A binder for this site on subunit C of bacterial NADH-quinone oxidoreductase had to cover a chemically mixed surface, where aromatic and aliphatic side chains lay among charged groups and strand backbone. Burying the nonpolar parts risked stripping water from their polar neighbours without supplying new partners. All structures and binding effects described here were predicted by computation, and none was measured.

Target sequence: MAGSPHPLSVPDVESRLRARFGDEILEVAEQHGHAVASVAPPRYHDLCRFLRDEPGFGCDYCDFTSGVDLGPEVGFEVVTHLHSTQHHHNVRVKVRLPHEDPSLPTVSDLWATCDWHERETAEMFGIRFDGHPQPVKLLLSEPFEGHPLRKDFPLMSREAKPWPGAAEGEEDEDEG

Starting binder, 80 residues: GRVEYGFELIIKDPYGASLIVQFEDGELIVPLNKNYKDEESLEEAVENAKEIVEEVLEEYPDIDASEFLDEVFDRVLEAR

Predicted structure:
């Protein structure tokens, strides 16, 4: 019984999310076969945990958290893309925050890989992720074997720098 | 909306790379692959991501930033 993929359709995702969260699910759209669920900020962590733990969803992998600045009248949008390695489906979660004092609970307690994505998002947009660990290595300062410390490339430079190796990931899980 | 844009590459040791797409009024972060085998693999991922951004903007010249983010991310994830 366990182990057989059962990808949820977008309507199935919406039906289950509305059954659990009601009107706090603001919208569920479809994008290239993925469900994209917009949720009220207070439910963000609860929704993410539900998507991870509910067996029909089983989203055990956080692919990324990122953001976009939609301007002062709309605010910021934080986007978290989740994947189920068991069911081979994806759910994308969106939450909008005001520009004034933007905050969102961290989900790095749910997926350790979100730690870096949230840090990057926080530094770029000034969004506070409540409960986020404050690692002493906020910026990666150590070079990859013989390479200089890597920082932002200026906009005018299009050339990639040598890439550090993968050895330091906690799980050697490559992208699917 | 309409986008005038630029690119900036951020390499994050050991977690991978991100391409910053910079607009007149904002930025978004396009996470790239986690662990690149060599410089050629990274260069390919960067060029693929840039091509994706350009394709989305050509196909949807009036796309707003939120929809743009979705389109770009979907295509980046497909290419992984």

In the starting model, the binder's third strand lay against target Ser66, Val68 and Met124, while its second helix met target Phe64, Arg92 and Lys94. Each variant carried changes to the binder and was compared with the incumbent, the best design up to that point.

The substitution set F7A and A65K underperformed the incumbent by a wide predicted margin. Binder Phe7, in the first strand, had only grazed target Leu155 and Arg158, and Ala65, in the second helix, had brushed target Val68 and Leu70. The variant could not be placed reliably, which such faint contacts did not explain.

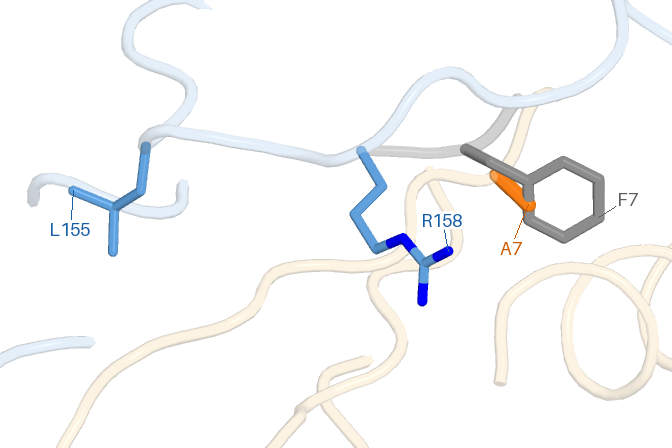
F7A beside target Leu155 and Arg158, with the old side chain gray, the new one orange and target residues blue. Each close-up shows one of several predicted models, with close polar atoms joined by dashes; the discussion ignores those that don't recur across predictions.

Judged against the incumbent, the Y36Q variant's predicted hold was far looser. Tyr36, in a binder loop, had rested on target Trp163, and with glutamine no dependable binding mode emerged. Loss of an aromatic partner for the indole ring was a plausible cause.

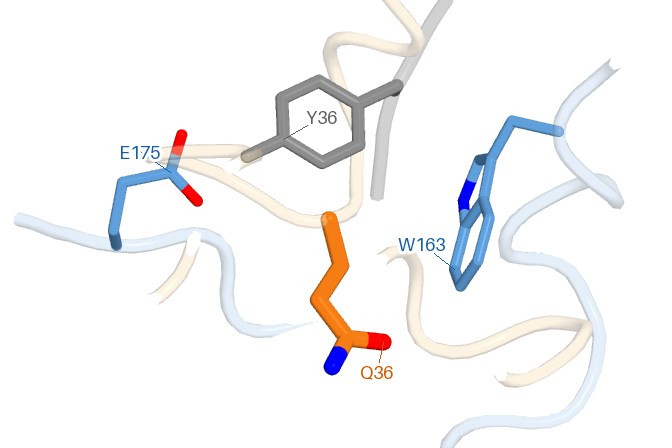
Y36Q laid onto the earlier pose, with target Trp163 and Glu175.

With E27S and A65K applied, predicted binding went up, and this variant became the incumbent. In the third strand, binder Glu27 had lain against target Met124, whereas Ser27 formed a backbone-to-backbone hydrogen bond with target Asp69. Lys65 remained peripheral. The binder shifted, and its Ile11, Tyr36 and Leu42 left target Trp163. Closer strand pairing may have helped, although neither change was tested alone.

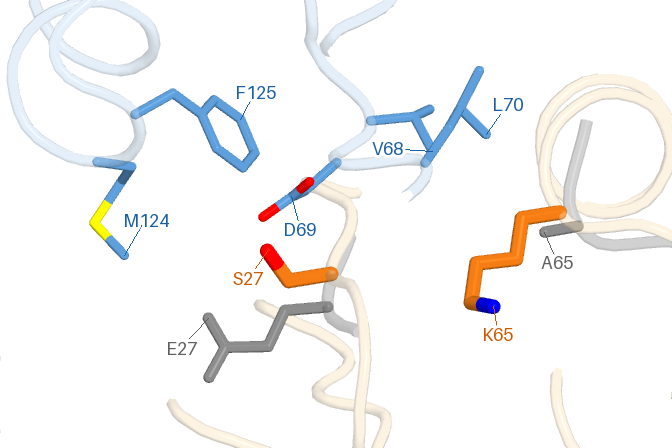
E27S and A65K with target Val68, Asp69, Leu70, Met124 and Phe125.

The pair I29R and F73T fell far short of the incumbent in the predictions. Binder Ile29, in the third strand, had packed against target Glu120, Met124 and Phe125 while its backbone bonded to target Ser66 and Gly67. Phe73, in the second helix, had covered target Phe64 and Ser66. No reliable pose remained, possibly because two hydrophobic contacts turned polar at once.

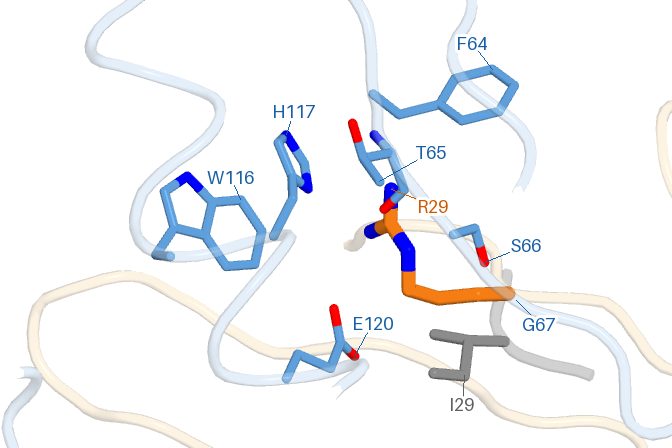
I29R laid onto the earlier pose, with target Ser66, Gly67 and Glu120.

The modelled hold of the L9F and I29D variant was looser than the incumbent's. In a different pose, binder Asp29 kept the backbone bonds but lost target Met124 and set its carboxylate near target Glu120, a likely repulsion. In the first strand, Leu9's packing against target Ser157 gave way to a glancing contact between Phe9 and target Arg158.

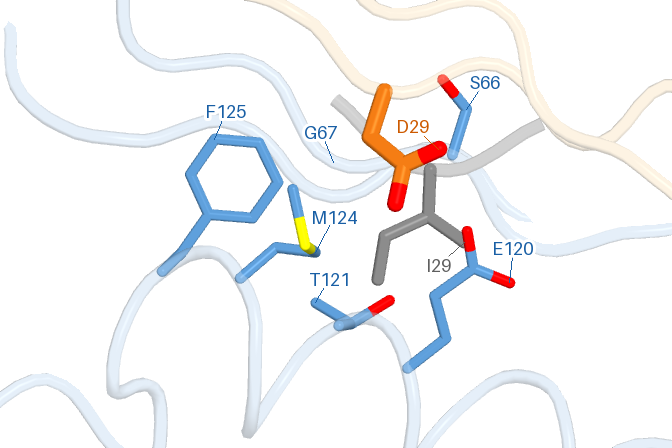
I29D with target Glu120, Met124 and Phe125.

When F73M was applied, computed binding rose, and the change was carried forward. Binder Met73 retained target Phe64 but no longer packed against target Ser66, and the pose adjusted. A flexible hydrophobic chain may have fitted this spot more easily than a rigid ring.

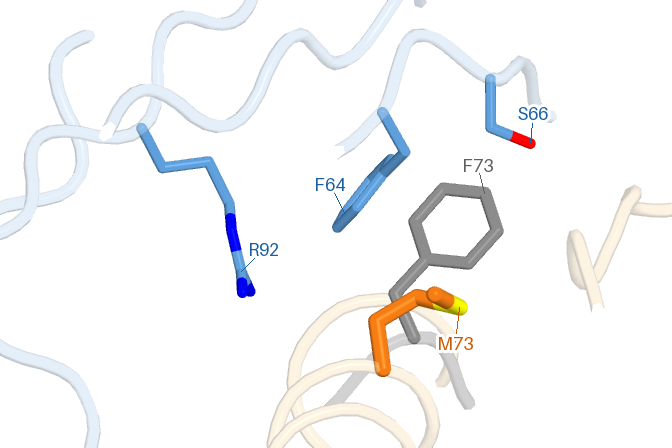
F73M with target Phe64, Ser66 and Arg92.

The single change E39S was predicted to underperform the incumbent severely, leaving the binder's placement uncertain. Glu39, in the binder's first helix, had made no persistent contact with the target, so the interface offered no explanation.

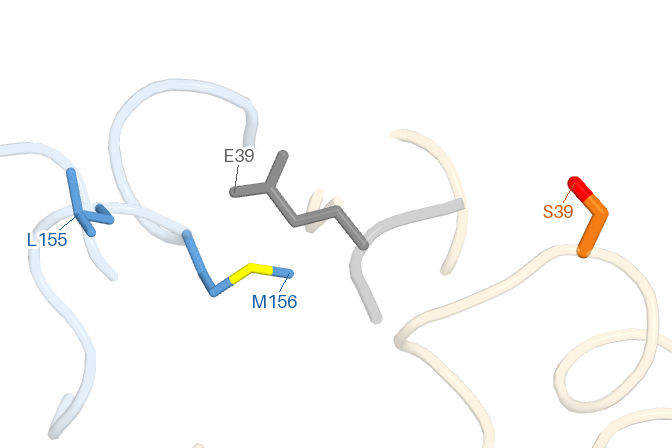
E39S laid onto the earlier pose, with target Leu155 and Met156.

Relative to the incumbent, I29L gave a firmer predicted hold and was retained. Binder Leu29 preserved both backbone bonds and the packing against target Glu120, Met124 and Phe125, while a shift took binder Tyr15 off target Trp116. With the partners of position 29 unchanged, the gain may have reflected a better fit of leucine's branching.

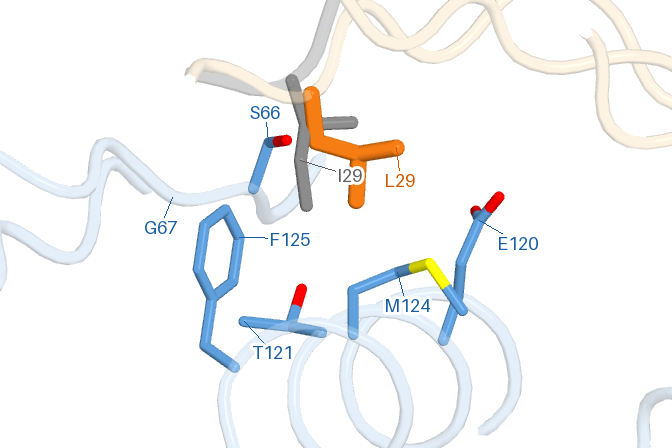
I29L with target Ser66, Gly67, Glu120, Met124 and Phe125.

Applying F7A and K12H raised predicted binding and produced a new incumbent. Binder Phe7 by then had no stable contact, and Ala7 just reached target Trp163. Loop residue Lys12 had lain on target Trp116 and formed a salt bridge with target Glu120, and His12 did neither. As the binder resettled, its Ile10 left target Met124, but its Leu9, Ile11 and Val21 gained target Met124, Trp116 and Trp163, respectively. This nonpolar packing may have outweighed the lost ion pair. F7A had also been in the first variant, so its value evidently could not be judged apart from context.

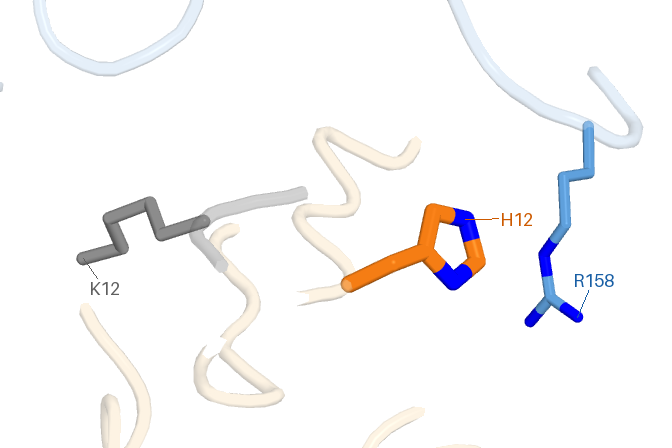
K12H with target Arg158, the old binder laid onto the new pose.

The set R2H and K50V ranked below the incumbent in predicted binding. Binder Arg2, in a loop, had skimmed target Glu170, and Lys50, in the first helix, had lain against target Trp163. Neither replacement held a contact, valine perhaps lacking the reach. Binder Ile10 regained target Met124 and His12 hydrogen-bonded to target Glu120, but the three newly acquired nonpolar contacts disappeared.

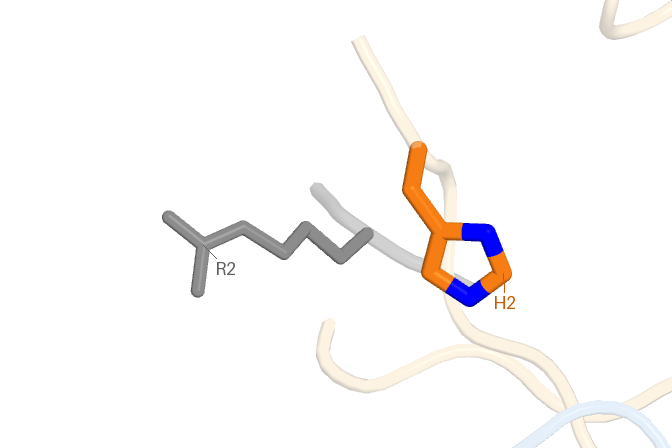
R2H, the old binder laid onto the new pose, with no target residue close enough to draw.

Compared with the incumbent, the L9V and I20H variant had a much looser computed hold. Binder Leu9 had packed against target Met124, Leu139 and Phe153, whereas the shorter valine made no lasting contact. In the second strand, Ile20 had met target Met124, Leu149 and Phe153. His20, in a different pose, lost Phe153 and hydrogen-bonded to Glu120, apparently poor compensation for the thinned hydrophobic cluster.

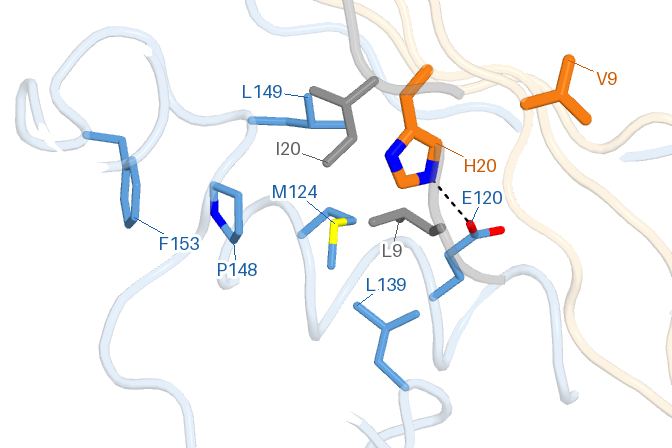
I20H and L9V with target Glu120, Met124, Leu139, Leu149 and Phe153.

With L19M and S27Y, predicted binding dropped sharply. Leu19, in the binder's second strand, had touched target Trp163, and methionine did not. Tyr27 kept the backbone bond to target Asp69, but the displaced binder also lost the contacts of its Ile11 and Lys34 with target Trp116 and of its Val21 with target Trp163. Reduced cover of both tryptophans probably contributed.

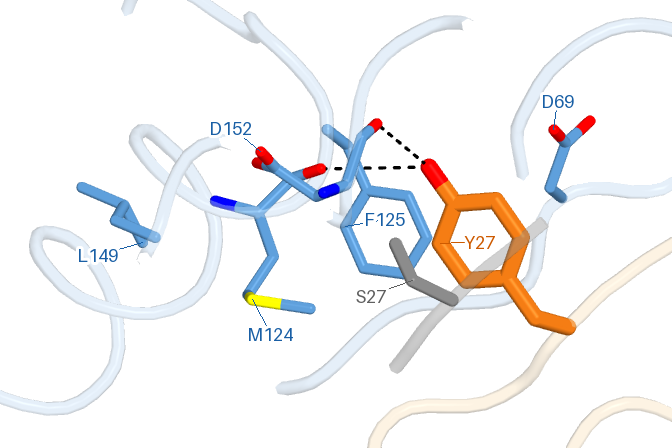
S27Y with target Asp69, Met124 and Phe125.

The change L57W underperformed the incumbent in the model. Leu57, in the binder's first helix, had no regular target partner, and tryptophan reached target Pro164. The accompanying shift separated binder Leu9, Ile11 and Val21 from target Met124, Trp116 and Trp163, which seemingly cost more than the added ring returned.

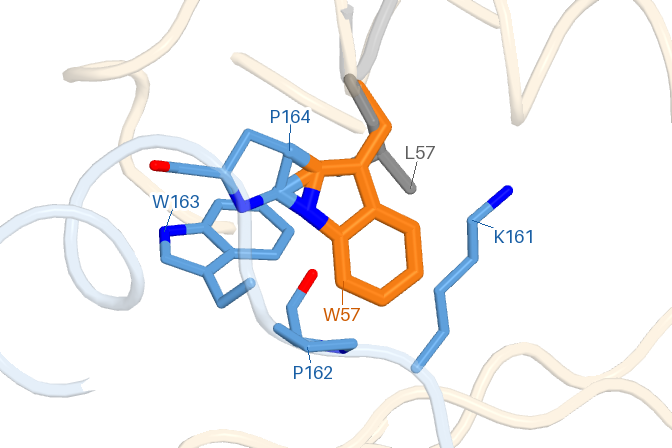
L57W with target Trp163 and Pro164, the old binder laid onto the new pose.

Against the incumbent, the V3T and S66K variant's expected hold was far looser. Binder Ser66, in the second helix, had hydrogen-bonded to target Glu77 and Lys94. Lysine instead leaned on target Leu70 and brought its charge near target Arg96, probably unfavorably. Loop residue Val3 had grazed target Gly165 and Ala166, which threonine did not. Binder His12 met target Glu120, but the same three nonpolar contacts were lost.

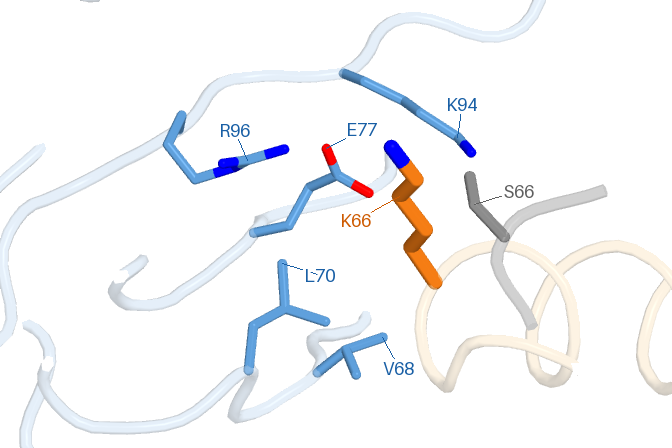
S66K with target Leu70, Glu77, Lys94 and Arg96.

When A17G was introduced, predicted binding went down and the binder moved. Neither residue engaged the target consistently, so contacts did not account for the decline. Glycine may have loosened the binder's second strand.

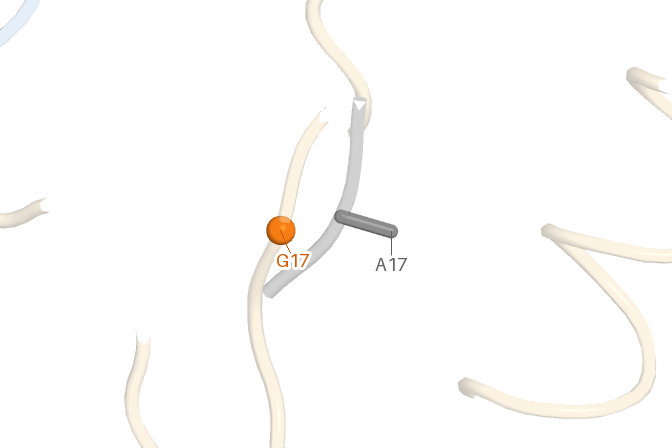
A17G, with no target residue close enough to draw.

The set A7W and L29K trailed the incumbent by a large computed margin. In a different pose, binder Lys29 kept its backbone bonds, formed a salt bridge with target Glu120 and hydrogen-bonded to target Thr121 and the Thr65 backbone, but lost target Met124. Trp7 brushed target Ser157 where alanine had brushed Trp163. The new polar bonds may not have repaid the cost of burying a charge, though the two changes were not separated.

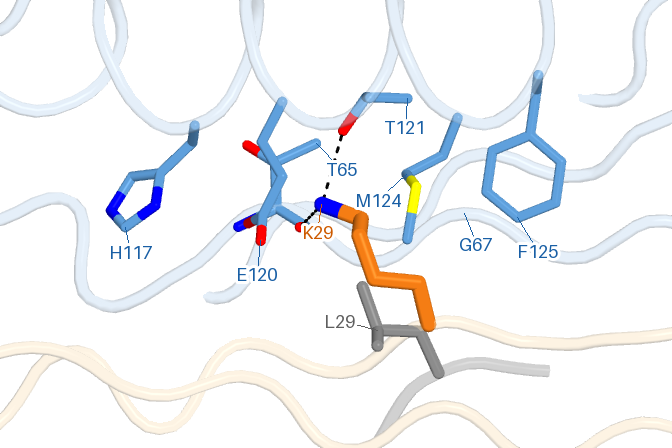
L29K with target Thr65, Glu120, Thr121 and Met124.

The L29N variant's predicted hold was much looser than the incumbent's, and no trustworthy pose was found. Asparagine resembled leucine in size, so this isolated change suggested that the space beside target Met124 and Phe125 required hydrophobicity, consistent with the arginine, aspartate and lysine variants.

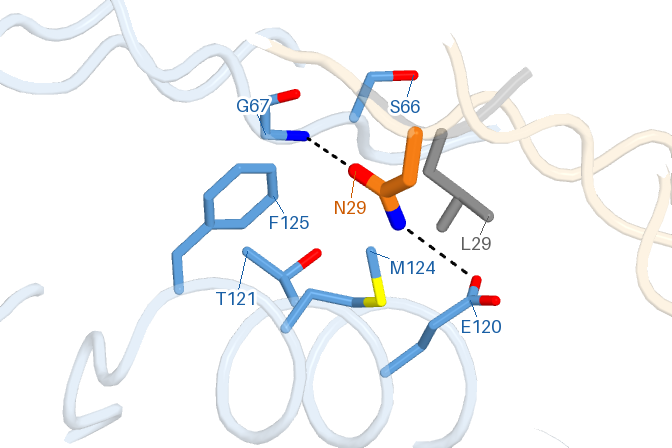
L29N with target Glu120, Met124 and Phe125.

The best design overall combined F7A, K12H, E27S, I29L, A65K and F73M. It ranked far above the start in predicted binding, and its interface was modelled with confidence.

Final binder: GRVEYGAELIIHDPYGASLIVQFEDGSLLVPLNKNYKDEESLEEAVENAKEIVEEVLEEYPDIDKSEFLDEVMDRVLEAR

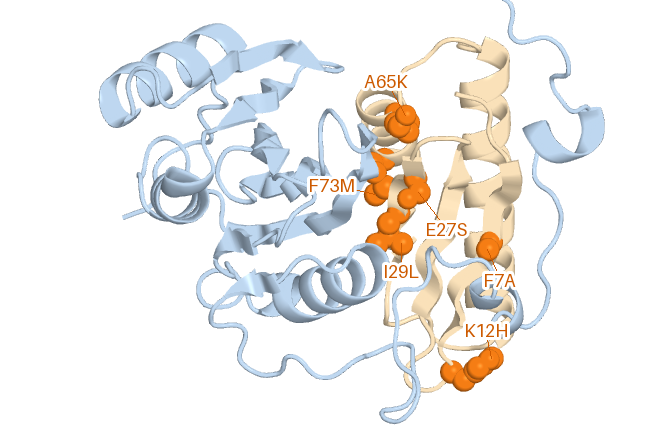
The final complex, with the target pale blue, the binder pale orange and side chains differing from the start as orange spheres.

The predictions favored a binder strand paired through its backbone with target Ser66, Gly67 and Asp69, with serine at binder position 27 and leucine at 29. Around it, they favored aliphatic side chains at binder positions 9 and 20 for the target patch of Met124, Leu139, Leu149 and Phe153, at 11 for target Trp116, and at 19 and 21, alongside Lys50, for target Trp163. Much of this evidence came from paired changes.

On the second helix, methionine was preferred to phenylalanine at position 73, against target Phe64. The best model also kept binder Ser66 bonded to target Glu77 and Lys94, and binder Asp70 and Asp74 paired with target Arg92, although these aspartates were never varied. The predictions disfavored polar or charged side chains at binder position 29, like charges near target Glu120 or Arg96, and peripheral bulk that drew the binder off its nonpolar contacts.